# Side-chain replacements in an antibody against a Tetrahymena kinase domain protein

The target, a Tetrahymena thermophila kinase domain protein (possibly one domain of it): MLILSALQKCQKITNLTLHLSQSNVNLDLAKIIASALEKCQNITNLTLDLRQNNLSQGEQKVIYDQLKNTLKKAKEITVKI

The starting antibody Fv: VH: QVQLVQSGAEVKKPGSSVKVSCKASGGTISRLGISWVRQAPGQGLEWMGWILPIIGLTNYAQKFQGRVIITADESSNTAYMELNSLKSEDTAVYYCAKDLNDETDGELKYRPLGLDIWGQGTMVTVSS VL: DIVLTQTPLSLPVSLGDQASISCRSSQSLVYSDGDNMLHWYLQKPGQSPKLLIYKASNRFSGVPDRFSGSGSGTDFTLKISRVEAEDLGVYFCSQSLGFDQQTFGAGTKLELK

Structure prediction before any mutation:
Amino acid sequence: MLILSALQKCQKITNLTLHLSQSNVNLDLAKIIASALEKCQNITNLTLDLRQNNLSQGEQKVIYDQLKNTLKKAKEITVKI
Amino acid sequence: QVQLVQSGAEVKKPGSSVKVSCKASGGTISRLGISWVRQAPGQGLEWMGWILPIIGLTNYAQKFQGRVIITADESSNTAYMELNSLKSEDTAVYYCAKDLNDETDGELKYRPLGLDIWGQGTMVTVSS
Amino acid sequence: DIVLTQTPLSLPVSLGDQASISCRSSQSLVYSDGDNMLHWYLQKPGQSPKLLIYKASNRFSGVPDRFSGSGSGTDFTLKISRVEAEDLGVYFCSQSLGFDQQTFGAGTKLELK
Repeated sequence: MLILSALQKCQKITNLTLHLSQSNVNLDLAKIIASALEKCQNITNLTLDLRQNNLSQGEQKVIYDQLKNTLKKAKEITVKI
Repeated sequence: QVQLVQSGAEVKKPGSSVKVSCKASGGTISRLGISWVRQAPGQGLEWMGWILPIIGLTNYAQKFQGRVIITADESSNTAYMELNSLKSEDTAVYYCAKDLNDETDGELKYRPLGLDIWGQGTMVTVSS
Repeated sequence: DIVLTQTPLSLPVSLGDQASISCRSSQSLVYSDGDNMLHWYLQKPGQSPKLLIYKASNRFSGVPDRFSGSGSGTDFTLKISRVEAEDLGVYFCSQSLGFDQQTFGAGTKLELK
């Protein structure tokens, strides 16, 4: 019962934007955020705004690849650095 | 419209812990950004930390790091703030408050845009 | 840490007066998209704070148009064009530039002369 309720609420979201600029989000925290999105299986559009967190292009690719693996229905994934 | 209702006043001894509850109605706690803010008697507002339950993301003000634990329980639609190792200077009214978010059916844009709905506050008194 | 300095700390008025409250930030509050992440609250005696203005100049739903916010970067102003009795209380500015720290000004008490 509890698990079904949580999945239904998360599964109603198709478009998610998280504004986490200037928020001291390092690679480890960004990967935790990416893993948590596994609960939201119906996301088709994701924007993760991580500008001004001192993330490199290589780190952006790691985050992007993890999100792509996690969000199987995603049509667009944007990771801003 | 979302409403936030907090647990009742508490009197605590130094060194103990308190856990304040914040129950949401008219909305789903998992889609809300929830902050905890305290106000000592006659003083201003002090941000303690925040949770975004949909992804389980928490952050705490450095002053409270290691003493505060903020959680949410989706089954009871309730957020919690636990403050450990209480001192007399922790005597305050503790508020939960939700972030102003843009959301529609199927879309959530989370951005910390200020705190639009506040609980009624919970007085916590720490005395010997 | 971002420090918000409010002036004045106490503002005595007569009903019908214009009131102006300043909030100055130790750092720019401009977010990556250009928005100013400064907000204003009113706390009436015995009540929880209530949001008045978000992002420097946007009135929250239900807030009368006699309230206006202005400013950018580090200097911000809340103005009340005609003070009413229901406007008395303590005004706080706050910033939410990053999710890792939110801070409040010390407050400005708007009170009758």

The starting heavy-chain CDR3 paired backbone to backbone with target T14, N15, T17 and H19, along a strand and the loop before it. Heavy-chain CDR2 lay against target I13 and helix residue I33, while the light chain met target L20 through N24 and R51. Numbering runs sequentially along each chain, without an antibody scheme.

Every structure and binding outcome here came from computation, and nothing was measured.

## Heavy-chain L to R at position 52; light-chain S to Y at position 32

Computed binding fell sharply, and the mutant had no reliable pose. Heavy-chain L52 had grazed target L18, and light-chain S32 had hydrogen-bonded to target S21 and R51. Charge beside a leucine or bulk at a small polar site could have been responsible.

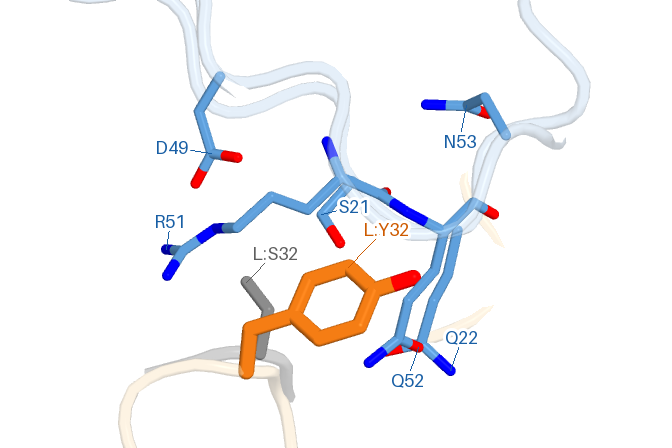
The light-chain Y32 replacement on the earlier pose near target S21 and R51, with the old side chain gray, the new orange and the target blue. Here and below, any dashes link polar atoms that lie close in one sampled model; the discussion ignores those that don't recur across predictions.

## Heavy-chain L to R at position 57 and L to A at position 108; light-chain D to S at position 100

The calculation strongly disfavored this mutant and could not place it confidently. Heavy-chain L57 and L108 had rested on target I33 and L16, and light-chain D100 had hydrogen-bonded to target N24. Arginine and alanine were plausibly poor substitutes at those hydrophobic contacts.

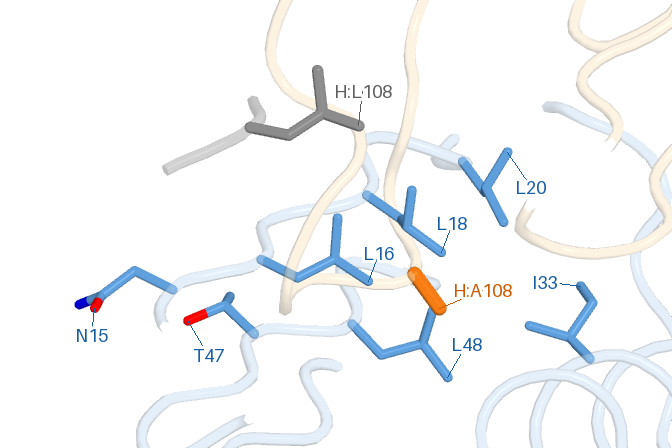
The heavy-chain A108 replacement on the earlier pose near target L16 and L18.

## Heavy-chain L to D at position 57; light-chain S to D at position 32

The predicted effect was strongly negative, with no dependable pose. One carboxylate replaced the leucine against target I33, where burying charge would be costly. The other replaced the serine bonded to target S21 and R51.

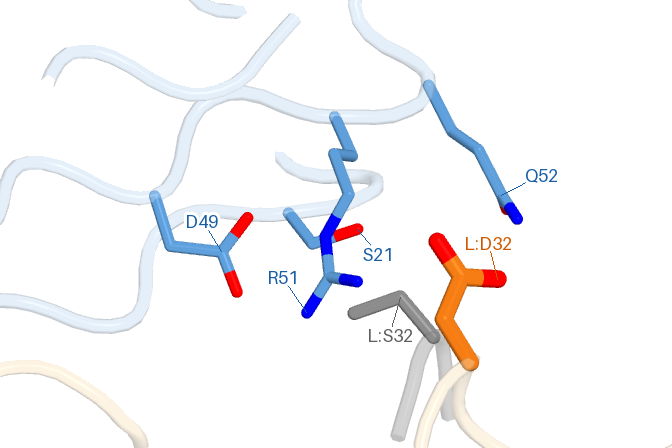
The light-chain D32 replacement on the earlier pose near target S21, D49 and R51.

## Heavy-chain E to R at position 107 and Y to S at position 110; light-chain D to G at position 100

Computed binding went down, and the pose became uncertain. Heavy-chain E107 had touched target N15, heavy-chain Y110 had paired with target T17 and H19, and light-chain D100 had bonded to target N24. Serine can make the same backbone bonds as tyrosine, but favors strands less.

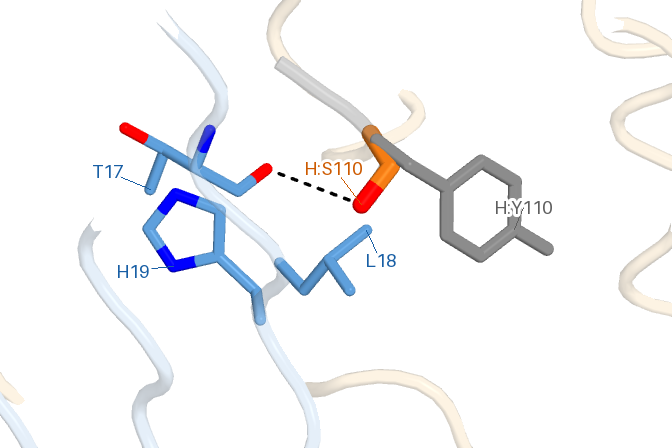
The heavy-chain S110 replacement with target T17, L18 and H19.

## Heavy-chain T to W at position 28, I to D at position 54 and I to N at position 55

This mutant was heavily disfavored by the calculation and lacked a credible pose. Heavy-chain T28 had contacted target K9. The isoleucines had faced target I13 and, loosely, L18, I33, A36 and L37, a nonpolar surface that probably suited polar replacements badly.

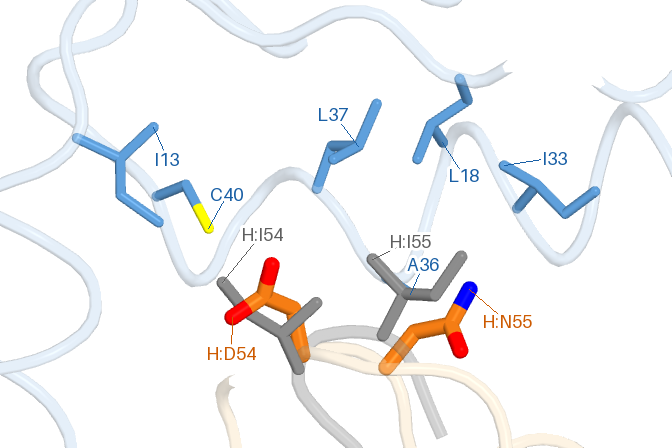
The heavy-chain D54 and N55 replacements on the earlier pose near target I13, I33 and L37.

## Heavy-chain K to V at position 109, Y to F at position 110 and P to V at position 112

Computed binding went up, and this mutant became the working design. Heavy-chain V109 kept the contact with target T17, while heavy-chain F110 retained the backbone bonds and added packing on target L18. Heavy-chain V112 gave up proline's faint contact with target H19, and light-chain D100 stopped packing on target N24. Better hydrophobic burial and valine's preference for strands may both have helped.

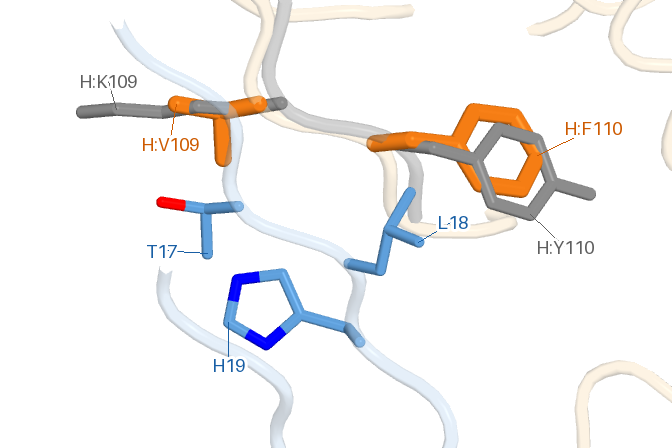
The heavy-chain V109 and F110 replacements with target T17, L18 and H19.

## Light-chain Y to F at position 31 and S to A at position 32

The predicted effect was negative. Light-chain F31 still lay on target H19 and S21 but lost the hydrogen bond to the S21 backbone. Light-chain A32 lost the bonds to target S21 and R51, only brushing the latter. Removing both hydroxyls likely explained the decline.

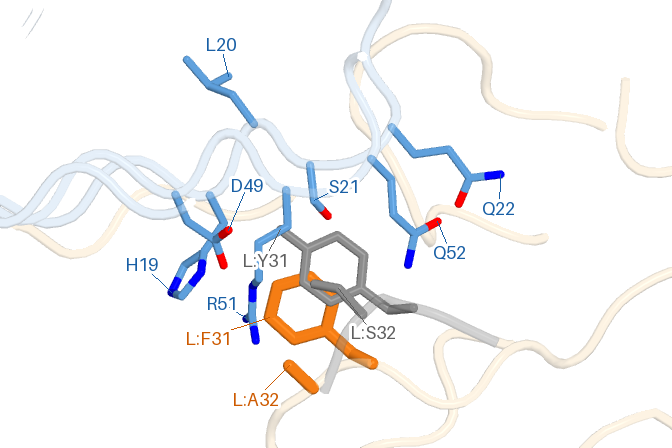
The light-chain F31 and A32 replacements with target H19, S21 and R51.

## Heavy-chain P to N at position 53 and E to Q at position 107; light-chain S to D at position 32

The calculation disfavored this combination. Light-chain D32 formed a salt bridge with target R51 and bonded to S21 and Q52, but sat near the like-charged target D49. Light-chain Y31 also lost its bond to target S21. Heavy-chain N53 lost a faint contact with target L7, while heavy-chain Q107 stayed on target N15. These costs may have outweighed the salt bridge and new heavy-chain backbone bonds to target I3 and S5.

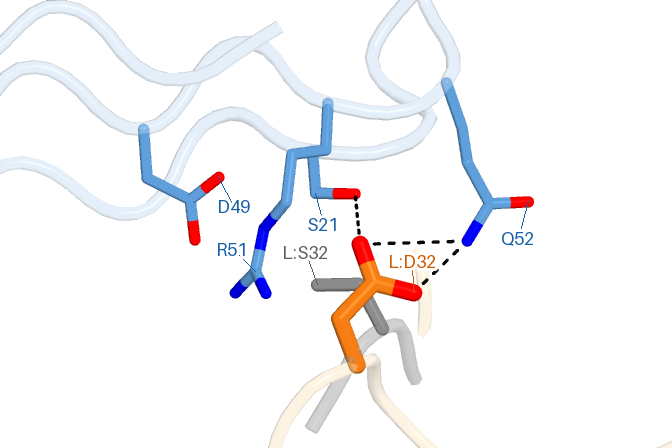
The light-chain D32 replacement with target S21, D49, R51 and Q52.

## Heavy-chain L to Q at position 108; light-chain Y to W at position 31

Computed binding dropped steeply, leaving no trustworthy pose. Glutamine put a polar group where leucine had covered target I13 and L16. Tryptophan was bulkier and lacked the hydroxyl that had served target S21. Either could have been the cause.

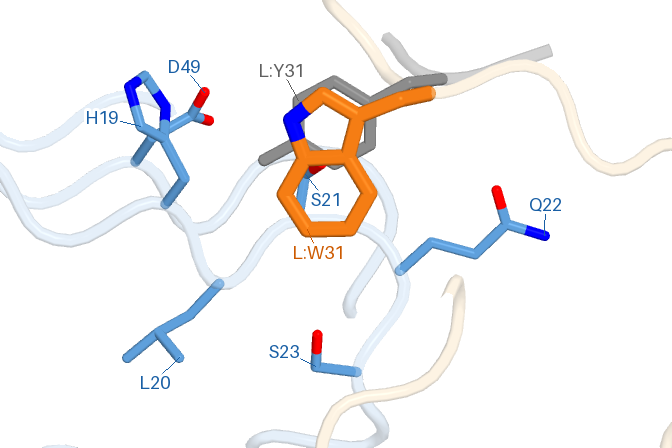
The light-chain W31 replacement with target H19 and S21.

## Heavy-chain S to G at position 30 and L to R at position 108; light-chain F to Y at position 99

The predicted effect was severely negative, and the pose was unresolved. Heavy-chain S30 had only skimmed target L7 and K9, whereas light-chain F99 had rested on target L20 and S23. Charge at heavy-chain 108, facing target I13 and L16, was a plausible but unisolated cause.

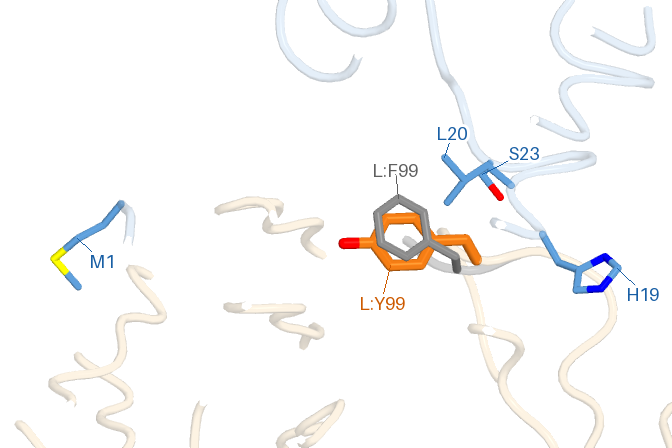
The light-chain Y99 replacement with target L20 and S23.

## Heavy-chain I to L at position 51, E to N at position 107 and R to I at position 111

Computed binding was essentially unchanged, so the working design stayed. Heavy-chain position 51 remained off the interface, while heavy-chain N107 and I111 preserved the contacts with target N15 and H19. Light-chain Y31 gained a bond to target S21. Neither original charge appeared essential.

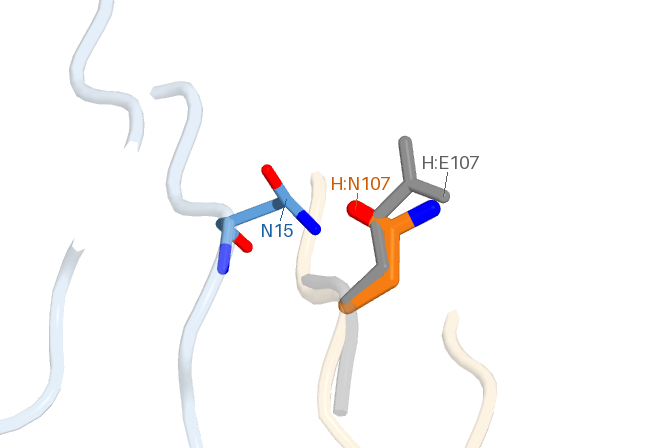
The heavy-chain N107 replacement with target N15.

## Heavy-chain N to L at position 59, V to S at position 109 and R to L at position 111

The calculation strongly disfavored the mutant and gave no convincing pose. The original residues had touched target M1 (faintly), T17 and H19, respectively. Since isoleucine had been tolerated at heavy-chain 111, lost charge seemed a less likely explanation than serine weakening the paired strand.

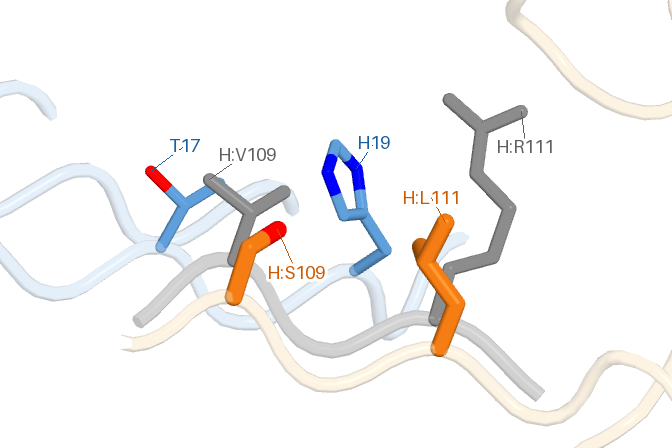
The heavy-chain S109 and L111 replacements with target T17 and H19.

## Heavy-chain G to V at position 106 and L to V at position 108; light-chain F to A at position 99

The calculation favored this mutant, which became the working design. Both valines kept the backbone pairing with target T14, N15 and T17, and heavy-chain V108 still covered target I13 and L16. Light-chain A99 kept its backbone bond to target S23 but lost the ring's packing. Heavy-chain L57 now reached target L20, W50 reached target L2, and G56 paired with target S5. The valines may have steadied the strand while alanine made room for heavy-chain CDR2.

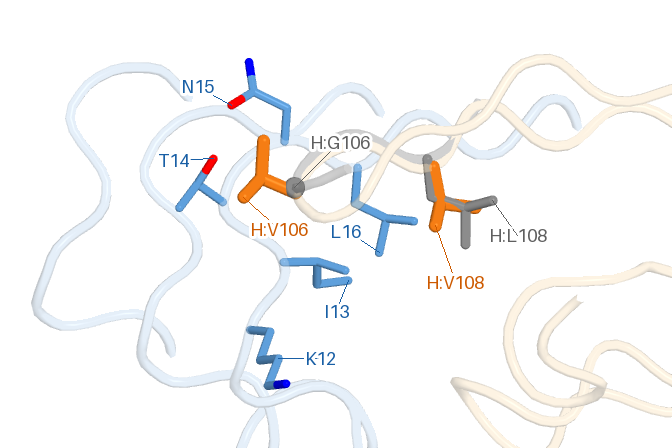
The heavy-chain V106 and V108 replacements with target I13 through L16.

## Heavy-chain I to P at position 54, L to W at position 57 and E to M at position 107

Computed binding went far down. Heavy-chain P54 largely lost its hold on target C10 and I13. Heavy-chain W57 traded target L2 for M1, I3 and I33, keeping L20, and heavy-chain M107 moved from target N15 to L16. Heavy-chain W50, I55 and G56 each lost a contact, suggesting that proline or the large ring had distorted CDR2.

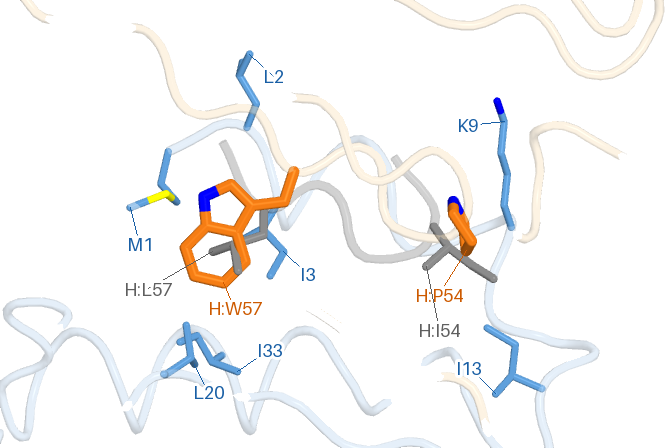
The heavy-chain P54 and W57 replacements with target I3, I13, L20 and I33.

## Heavy-chain D to Y at position 102; light-chain Q to N at position 101

The predicted effect was positive, and both replacements entered the working design. Neither position touched the target steadily before or after, and heavy-chain E74 lost a bond to the target K9 backbone. The contacts did not explain the gain.

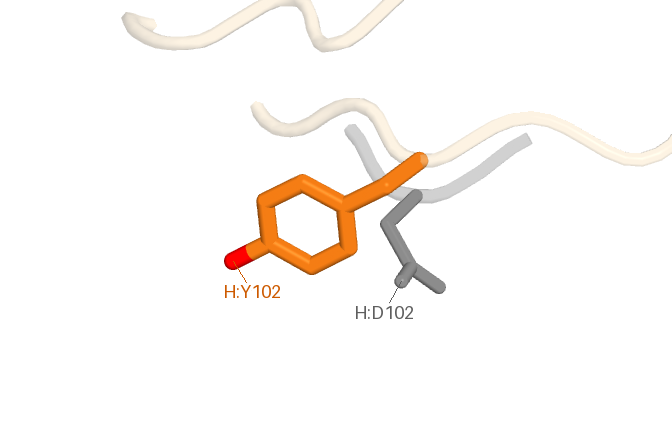
The heavy-chain Y102 replacement, with no target residue close enough to draw.

## Light-chain Y to Q at position 31 and D to P at position 100

The calculation was indifferent, and the working design was kept. Light-chain Q31 still hydrogen-bonded to target S21, but light-chain P100 lost the bond to target N24 and only grazed M1 and S23. Light-chain S32 and heavy-chain V108 each lost a contact, perhaps offset by new heavy-chain contacts with target L7 and K9.

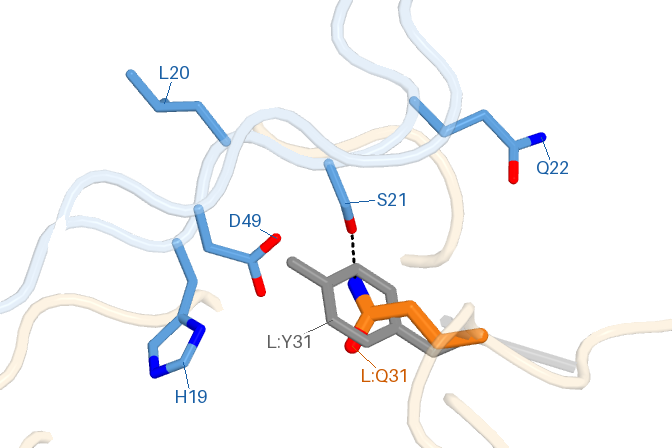
The light-chain Q31 replacement with target H19 and S21.

## Heavy-chain L to Y at position 32, G to A at position 33 and E to P at position 103

Computed binding stayed about level, and the mutant was not adopted. None of these positions contacted the target steadily in either form, although heavy-chain V108 gained packing on target I13.

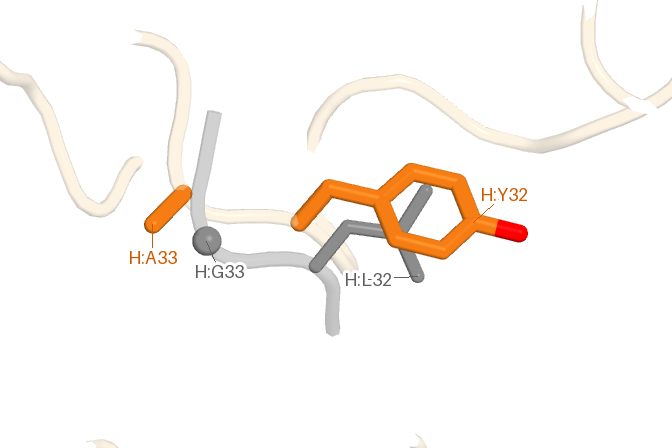
The heavy-chain Y32 and A33 replacements, with no target residue close enough to draw.

## The final design and the target's preferences

The best design carried heavy-chain Y102, V106, V108, V109, F110 and V112, with light-chain A99 and N101. Its modelled interface was confident, and its predicted binding was far better than at the start.

The final sequence: VH: QVQLVQSGAEVKKPGSSVKVSCKASGGTISRLGISWVRQAPGQGLEWMGWILPIIGLTNYAQKFQGRVIITADESSNTAYMELNSLKSEDTAVYYCAKDLNYETDVEVVFRVLGLDIWGQGTMVTVSS VL: DIVLTQTPLSLPVSLGDQASISCRSSQSLVYSDGDNMLHWYLQKPGQSPKLLIYKASNRFSGVPDRFSGSGSGTDFTLKISRVEAEDLGVYFCSQSLGADNQTFGAGTKLELK

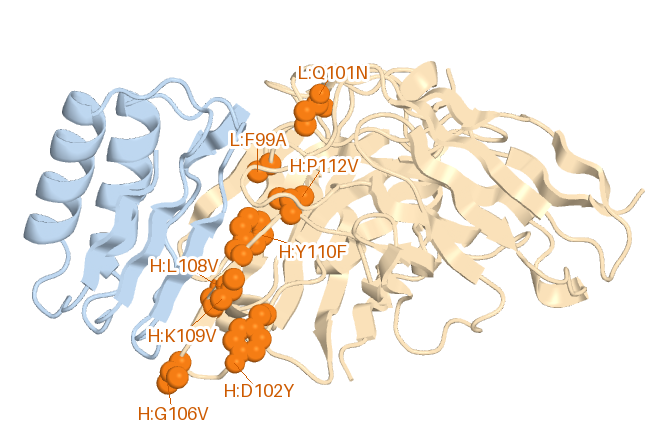
The final complex, with the target pale blue, the binder pale orange and the changed side chains as orange spheres.

The predictions favored backbone pairing between heavy-chain 106 to 110 and target T14 to H19, with valines at 106, 108 and 109 and phenylalanine at 110 against target L18. Heavy-chain 107 and 111 did not appear to need their charges. In heavy-chain CDR2, they favored isoleucines at 54 and 55 against target C10, I13, L18 and L37, leucine at 57, and backbone pairing with target M1, I3 and S5. The light chain fared best with a hydrogen-bonding residue at 31, serine at 32 for target S21 and R51, and a small residue at 99.

Because replacements came in groups, individual attributions remained tentative. The predictions argued against polar or charged residues at heavy-chain 54, 55, 57 and 108, serine at heavy-chain 109 or 110, proline at heavy-chain 54 with tryptophan at 57, and an acid at light-chain 32 beside target D49.